Substitutions in a nanobody designed against Multiprotein-bridging factor 1

The target is Multiprotein-bridging factor 1: MATDGKAVQKIFGEVLRAVRTEREISQQDLALEADLDRTYISMLERGLRQPTLSTLIALADAMGIDAASLVQETTDRLRT

The starting nanobody, numbered sequentially along its chain, is: EVQLVESGGGVVQPGGSLRLSCAASGFLFKFYVMSWVRQAPGKGPEWVSSISGYGGTTLYADSVKGRFTISRDNSKNTLYLQMNSLRPEDTALYYCARDRQYGGRRYPDVSSQGTLVTVSS

Backbone model:
């Protein structure tokens, strides 16, 4: 698929932030639980980085959610 | 406040059907694996079925495969269990659970209080 990488990472960042804030998890606590850097979490949420698949799974595990739902919501928002 | 409220339990004859509902509130329902669990009198909890956040994957315990169907309606924040061909051994307290996914395994982190299903002639 000829997908705009900037659009993907921007939308994923928005989805990540929405789920994290709904769970009432700080960026620092998410980073600690996912074994990531807080600055990296901030960059992901601002659409400045693309996560790897393993990072996406680690984030979902840290938030206790279905990893596939992060992908599905991202792709749903891309199509609108 | 995270809440799960189930309904639809009751008494039914063997071979009958029931549909359980579980209304969810206080969280982003579509992002969570949801499960049904049952507990027969004097027994420990038994996992029955699970469904992925968007519904693309369903899993069933061997004891209920082909008879029970899990589903969800994310627009209504509601989880369902259609139970067909009920047997006396299906008699149990049925409750729904929000699963935490960790390390490829699922652990319930919130559950409902339960609704009694009695299968008796």

Every structure and binding outcome described here is computed rather than measured.

The first step changes binder tyrosine 54 to arginine and glutamine 101 to tryptophan, which pushes predicted binding sharply downward. In the parent, meaning the best design so far, Tyr54 rests against target Ser69 and Gln72 and hydrogen bonds to Glu73, while binder Gln101 only grazes the target. The variant cannot be placed reliably, so the loss cannot be traced to either substitution.

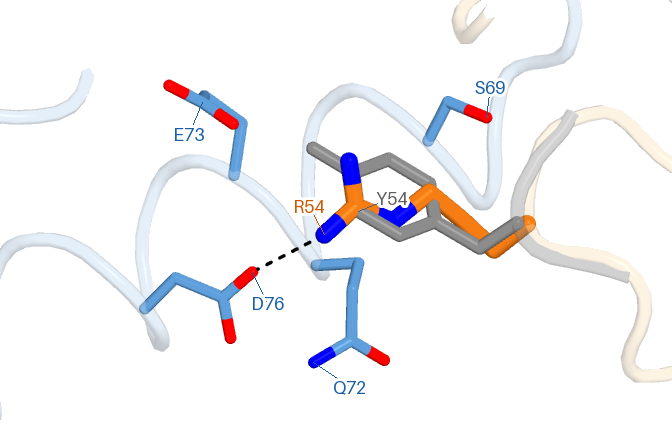
Binder tyrosine 54 to arginine, with the old side chain in gray, the new one in orange and target Ser69, Gln72, Glu73 and Asp76 in blue. These views use one predicted model apiece and draw its polar contacts as dashes; the description keeps to bonds found in a majority of the models.

Step two changes binder phenylalanine 31 to leucine and aspartate 109 to isoleucine. In their presence, modelled binding appears diminished, and the binding geometry becomes uncertain. Asp109 scarcely reaches target Arg23, whereas Phe31 lies against target Val15, Val19, Ile65, Ser69, Leu70 and Glu73. Leucine may fill this largely hydrophobic site less completely than an aromatic ring.

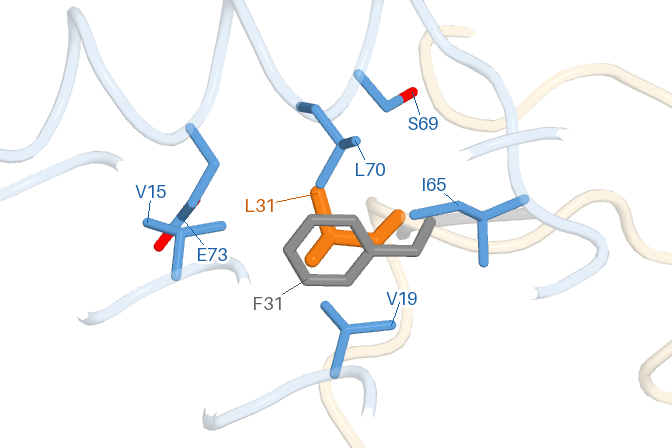
Binder phenylalanine 31 to leucine, with target Val15, Val19, Ile65, Ser69, Leu70 and Glu73.

In step three, changing phenylalanine 31 to isoleucine and glycine 53 to histidine in the binder is expected to lower affinity greatly. Both original residues hydrogen bond through their backbones to target Asp66. No dependable complex emerges, but branched isoleucine may fit the ring's site poorly, and histidine may crowd the close approach that glycine allows.

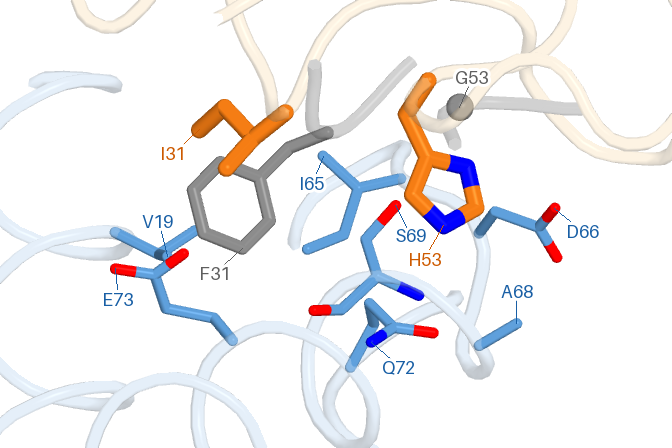
Binder phenylalanine 31 to isoleucine and glycine 53 to histidine, with target residues including Val19, Ile65, Asp66 and Ser69.

Step four changes binder phenylalanine 27 to lysine and tyrosine 102 to arginine. Relative to the parent, the pair makes a better predicted binder and is carried forward. Both aromatic residues make only marginal contact. Lys27 now lies against target Glu22, while Arg102 forms a salt bridge with target Glu33 and a backbone hydrogen bond to Asp61. Binder Leu28 also gains contact with target Arg23. Positive charge plausibly suits these acidic neighbors, although neither substitution is tested alone.

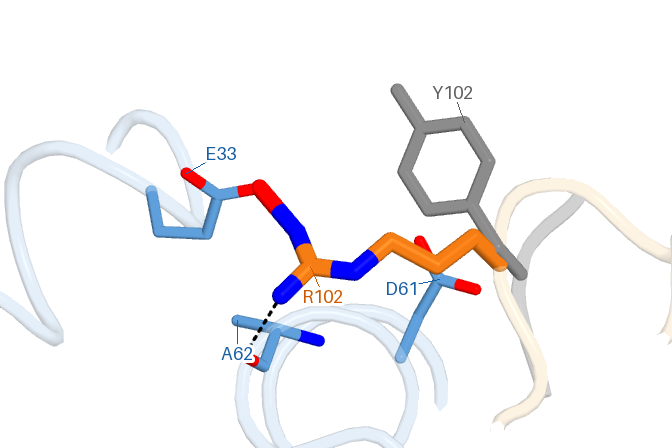
Binder tyrosine 102 to arginine, with target Glu33, Asp61 and Ala62.

With binder tyrosine 54 to glycine and glutamine 101 to arginine in step five, predicted binding weakens greatly. The parent's Gln101 shares a backbone hydrogen bond with target Gly64, but its fate is unknown because the variant has no well-defined placement. Glycine removes the entire side chain that meets target Ser69, Gln72 and Glu73, a likely contributor.

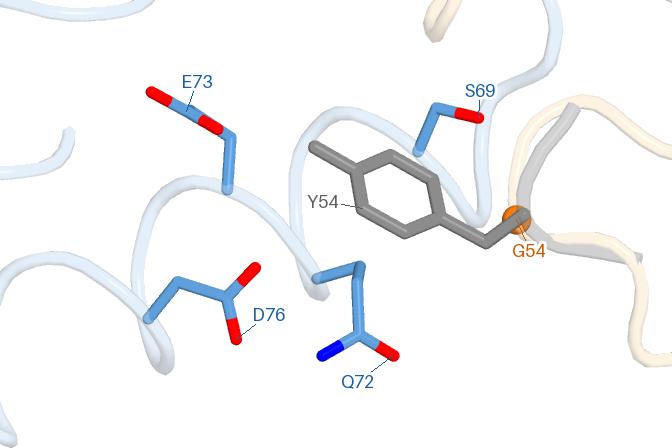
Binder tyrosine 54 to glycine, with target Ser69, Gln72, Glu73 and Asp76.

Step six, binder tyrosine 54 to histidine and glutamine 101 to isoleucine, pushes computed binding downward. Ile101 preserves the backbone bond to target Gly64. His54 still touches target Gln72 but loses Ser69 and the hydrogen bond to Glu73, and binder Arg102 loses its bond to target Asp61. The shorter ring seems unable to span the surface that tyrosine covers.

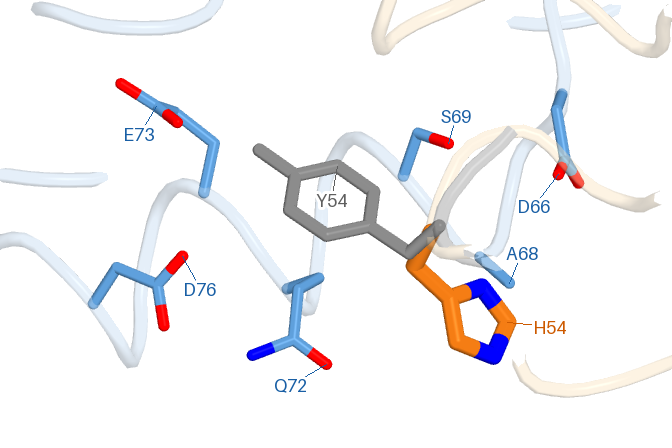
Binder tyrosine 54 to histidine, with target residues including Ser69, Gln72 and Glu73.

Step seven changes only binder tyrosine 54 to leucine, and modelled binding appears diminished. The complex is too uncertain to assign contacts, but the loss belongs to this position. Leucine is hydrophobic yet lacks the ring and hydroxyl that probably suit target Ser69, Gln72 and Glu73.

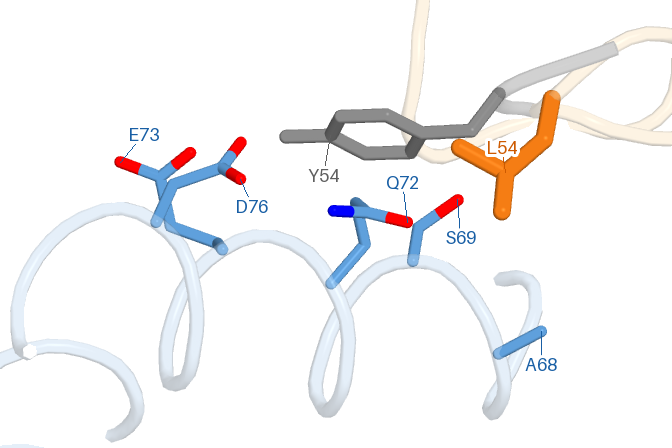
Binder tyrosine 54 to leucine, with target Ala68, Ser69, Gln72, Glu73 and Asp76.

In step eight, changing phenylalanine 31 to isoleucine and arginine 100 to serine in the binder is expected to lower affinity substantially. The pair removes the ring from the hydrophobic site and shortens the side chain lying against target Gly64. Lost packing at either place could be responsible, though the variant yields no trustworthy arrangement to examine.

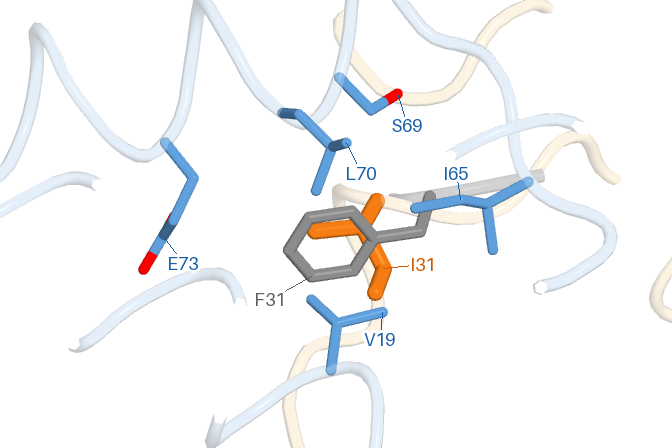
Binder phenylalanine 31 to isoleucine, with target Val19, Ile65, Ser69, Leu70 and Glu73.

Step nine returns binder lysine 27 to phenylalanine and changes arginine 100 to leucine. The result is a better predicted binder than the parent and replaces it. Leu100 keeps the contact with target Gly64 and adds Arg23, whereas Phe27 only brushes target Glu22. Binder Leu28 and Tyr32 gain hydrogen bonds to Glu22, and Tyr32 trades its hydrogen bond to Arg23 for packing. Leu28 no longer lies against Arg23, and binder Arg102 loses its packing on target Glu33. Leucine may help by meeting the aliphatic stem of Arg23 without a repelling charge, but its effect is not isolated.

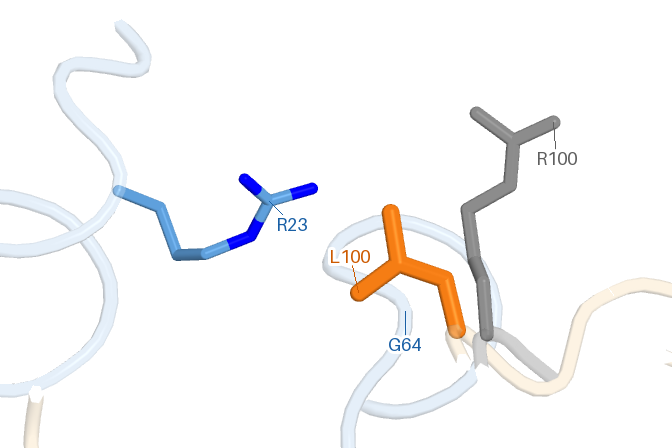
Binder arginine 100 to leucine, with target Arg23 and Gly64.

With binder glycine 26 to arginine in step ten, predicted binding holds steady, and the parent is retained. Both residues remain at the fringe of target Glu22, so the added charge apparently finds no partner.

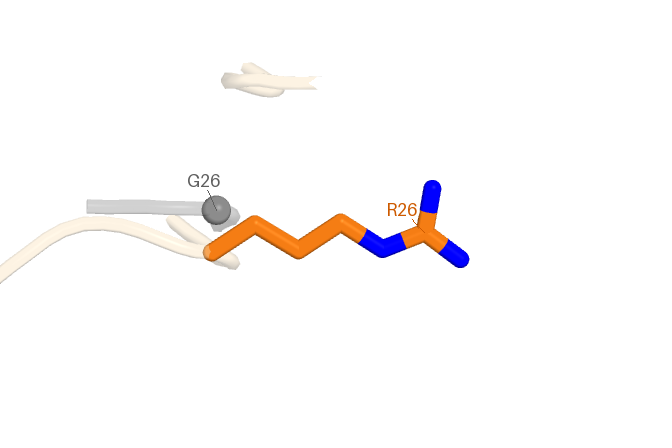
Binder glycine 26 to arginine, with no target residue near enough to be drawn.

Step eleven, binder arginine 98 to lysine and leucine 100 to tyrosine, pushes predicted binding far downward. Arg98 sits near the like charge of target Arg23, and lysine retains that charge. Tyrosine may be too bulky for leucine's place against target Arg23 and Gly64, although the complex is too poorly defined to confirm this.

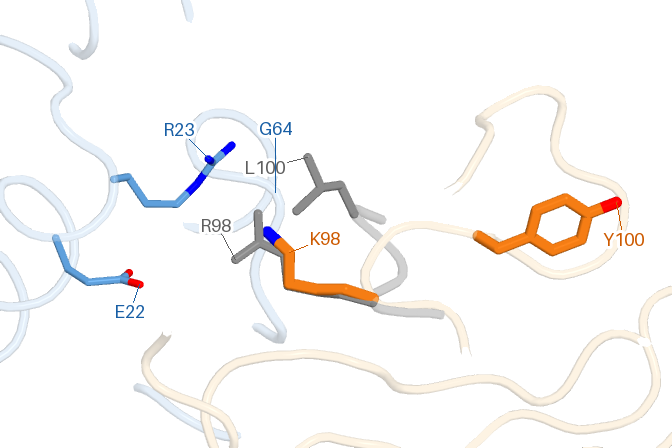
Binder leucine 100 to tyrosine and arginine 98 to lysine, laid onto the parent's pose, with target Glu22, Arg23 and Gly64.

Step twelve changes binder lysine 30 to glutamine. In its presence, modelled binding appears enhanced, and the variant becomes the parent. Gln30 keeps the backbone hydrogen bond to target Ser69 but gives up the salt bridge with Glu73, so local contacts do not explain the gain. The benefit may be indirect, since binder Tyr32 and Arg102 settle against target Glu22 and Glu33, respectively, and binder Gln101 gains a backbone bond with target Gly64.

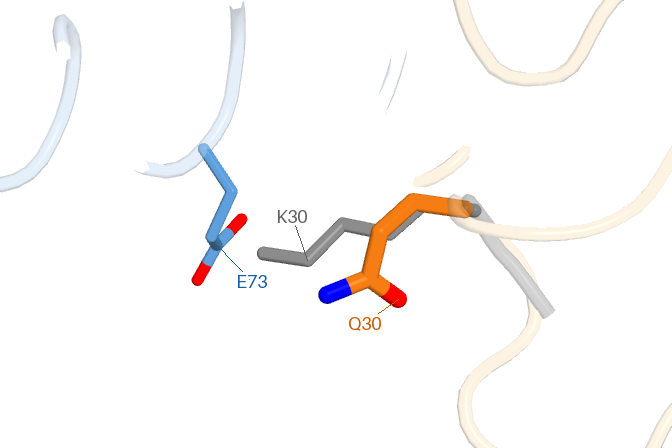
Binder lysine 30 to glutamine, with target Glu73.

In step thirteen, changing valine 33 to tyrosine and arginine 102 to histidine in the binder is expected to raise affinity, and both substitutions are kept. Tyr33 rests on target Asp66, which valine hardly reaches. His102 forgoes the salt bridge with target Glu33, instead hydrogen bonding to the backbone of Asp61 and lying against Gly64. A closer fit around this target loop may outweigh the lost charge pair, though the two contributions cannot be separated.

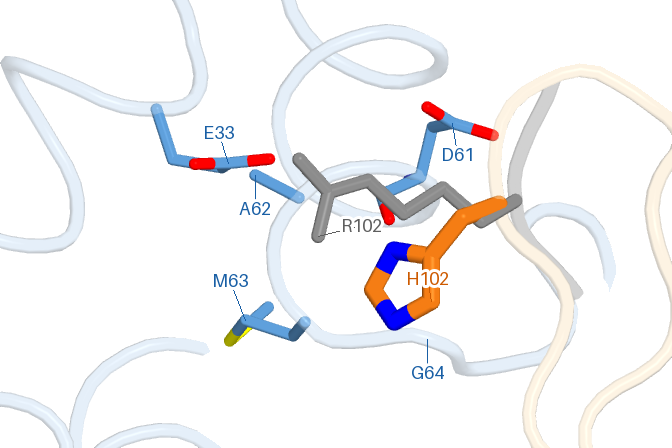
Binder arginine 102 to histidine, with target Glu33, Asp61, Ala62, Met63 and Gly64.

Step fourteen changes binder tyrosine 32 to leucine and leucine 100 to serine. Relative to the parent, this makes a much poorer predicted binder. Leu32 retains target Ile65 but loses the packing against Glu22 and Arg23 and the hydrogen bond to Glu22. Ser100 only skims target Arg23 and Gly64, and binder Leu28 loses its backbone bond to Glu22. Both smaller side chains probably leave the area around Arg23 underpacked.

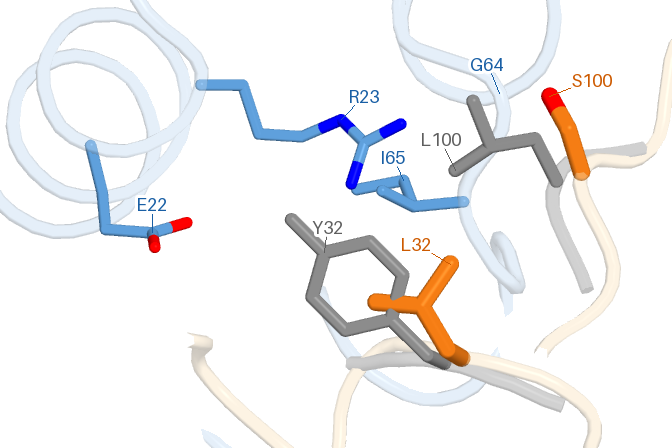
Binder tyrosine 32 to leucine and leucine 100 to serine, with target Glu22, Arg23, Gly64 and Ile65.

With binder leucine 28 to threonine and serine 52 to glutamate in step fifteen, predicted binding weakens greatly. Thr28 hydrogen bonds to target Glu22 but lacks leucine's packing against Val19 and Glu22. Glu52 presses a negative charge against target Asp66, which serine scarcely meets, and hydrogen bonds to Ser69. The binder shifts: its Phe31 leaves target Val15 and Ile65 for Ala18 and a backbone bond to Arg23, its Gln30 releases target Ser69, and its Tyr33 bonds to Asp66. The new hydrogen bonds apparently cannot offset charge repulsion and lost hydrophobic contact.

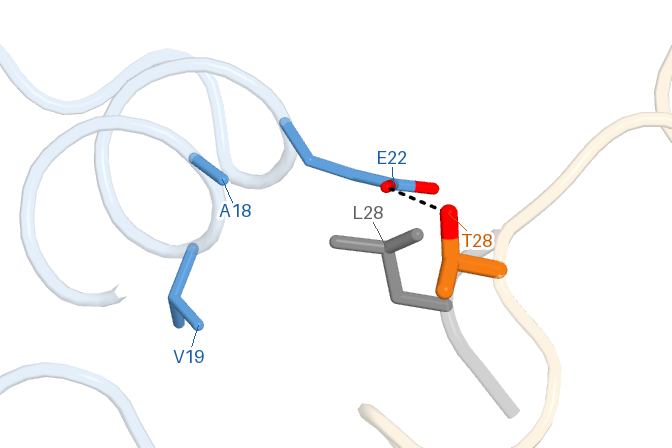
Binder leucine 28 to threonine, with target Ala18, Val19 and Glu22.

Step sixteen, binder leucine 100 to glutamine and glycine 103 to histidine, pushes computed binding downward. His103 preserves glycine's backbone bond to target Asp61. Gln100, however, makes little contact with target Arg23 and Gly64, and binder Tyr32 loses its packing against target Glu22. This suggests that position 100 prefers a nonpolar side chain, although histidine may also contribute.

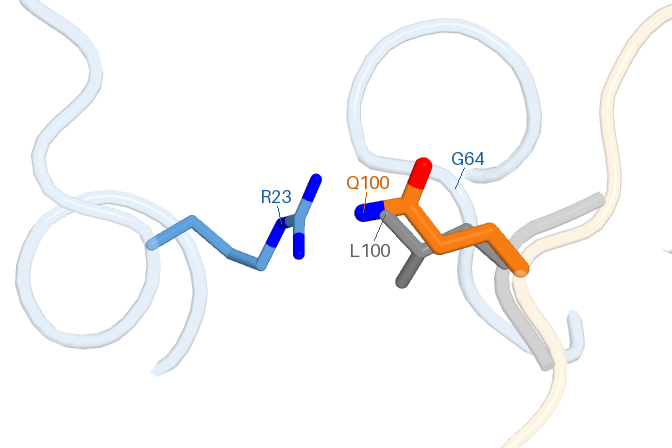
Binder leucine 100 to glutamine, with target Arg23 and Gly64.

The best design overall comes from step thirteen. It differs from the start by Gln30, Tyr33, Leu100 and His102, and it is predicted to bind far better, with a well-defined interface.

Its sequence is: EVQLVESGGGVVQPGGSLRLSCAASGFLFQFYYMSWVRQAPGKGPEWVSSISGYGGTTLYADSVKGRFTISRDNSKNTLYLQMNSLRPEDTALYYCARDLQHGGRRYPDVSSQGTLVTVSS

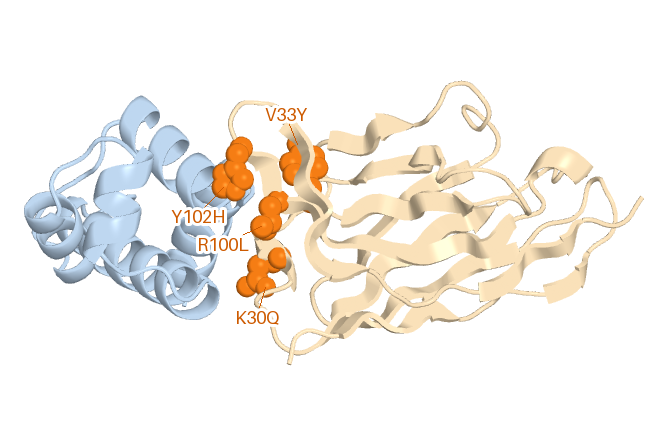
The final complex, with the target in pale blue, the binder in pale orange and side chains that differ from the start as orange spheres.

The predictions favor a binder with phenylalanine at 31 to fill the hydrophobic site around target Val19, Ile65 and Leu70, and tyrosine at 54 to span target Ser69, Gln72 and Glu73. Around target Glu22 and Arg23, they favor tyrosine at binder position 32 and medium-sized hydrophobic residues such as leucine at 28 and 100. Binder Tyr33 and His102 are favored as a pair beside the target loop from Gly64 to Asp66, where backbone hydrogen bonds from binder positions 31, 53 and 101 add support, as does that of Gly103 to nearby target Asp61. Neutral glutamine is preferred to lysine at binder position 30, so a salt bridge is not automatically an advantage. The predictions argue against replacing Tyr54 and, less directly because the substitutions come in pairs, against removing the rings at 31 and 32, placing polar or bulky residues at 100, and bringing negative charge up to target Asp66.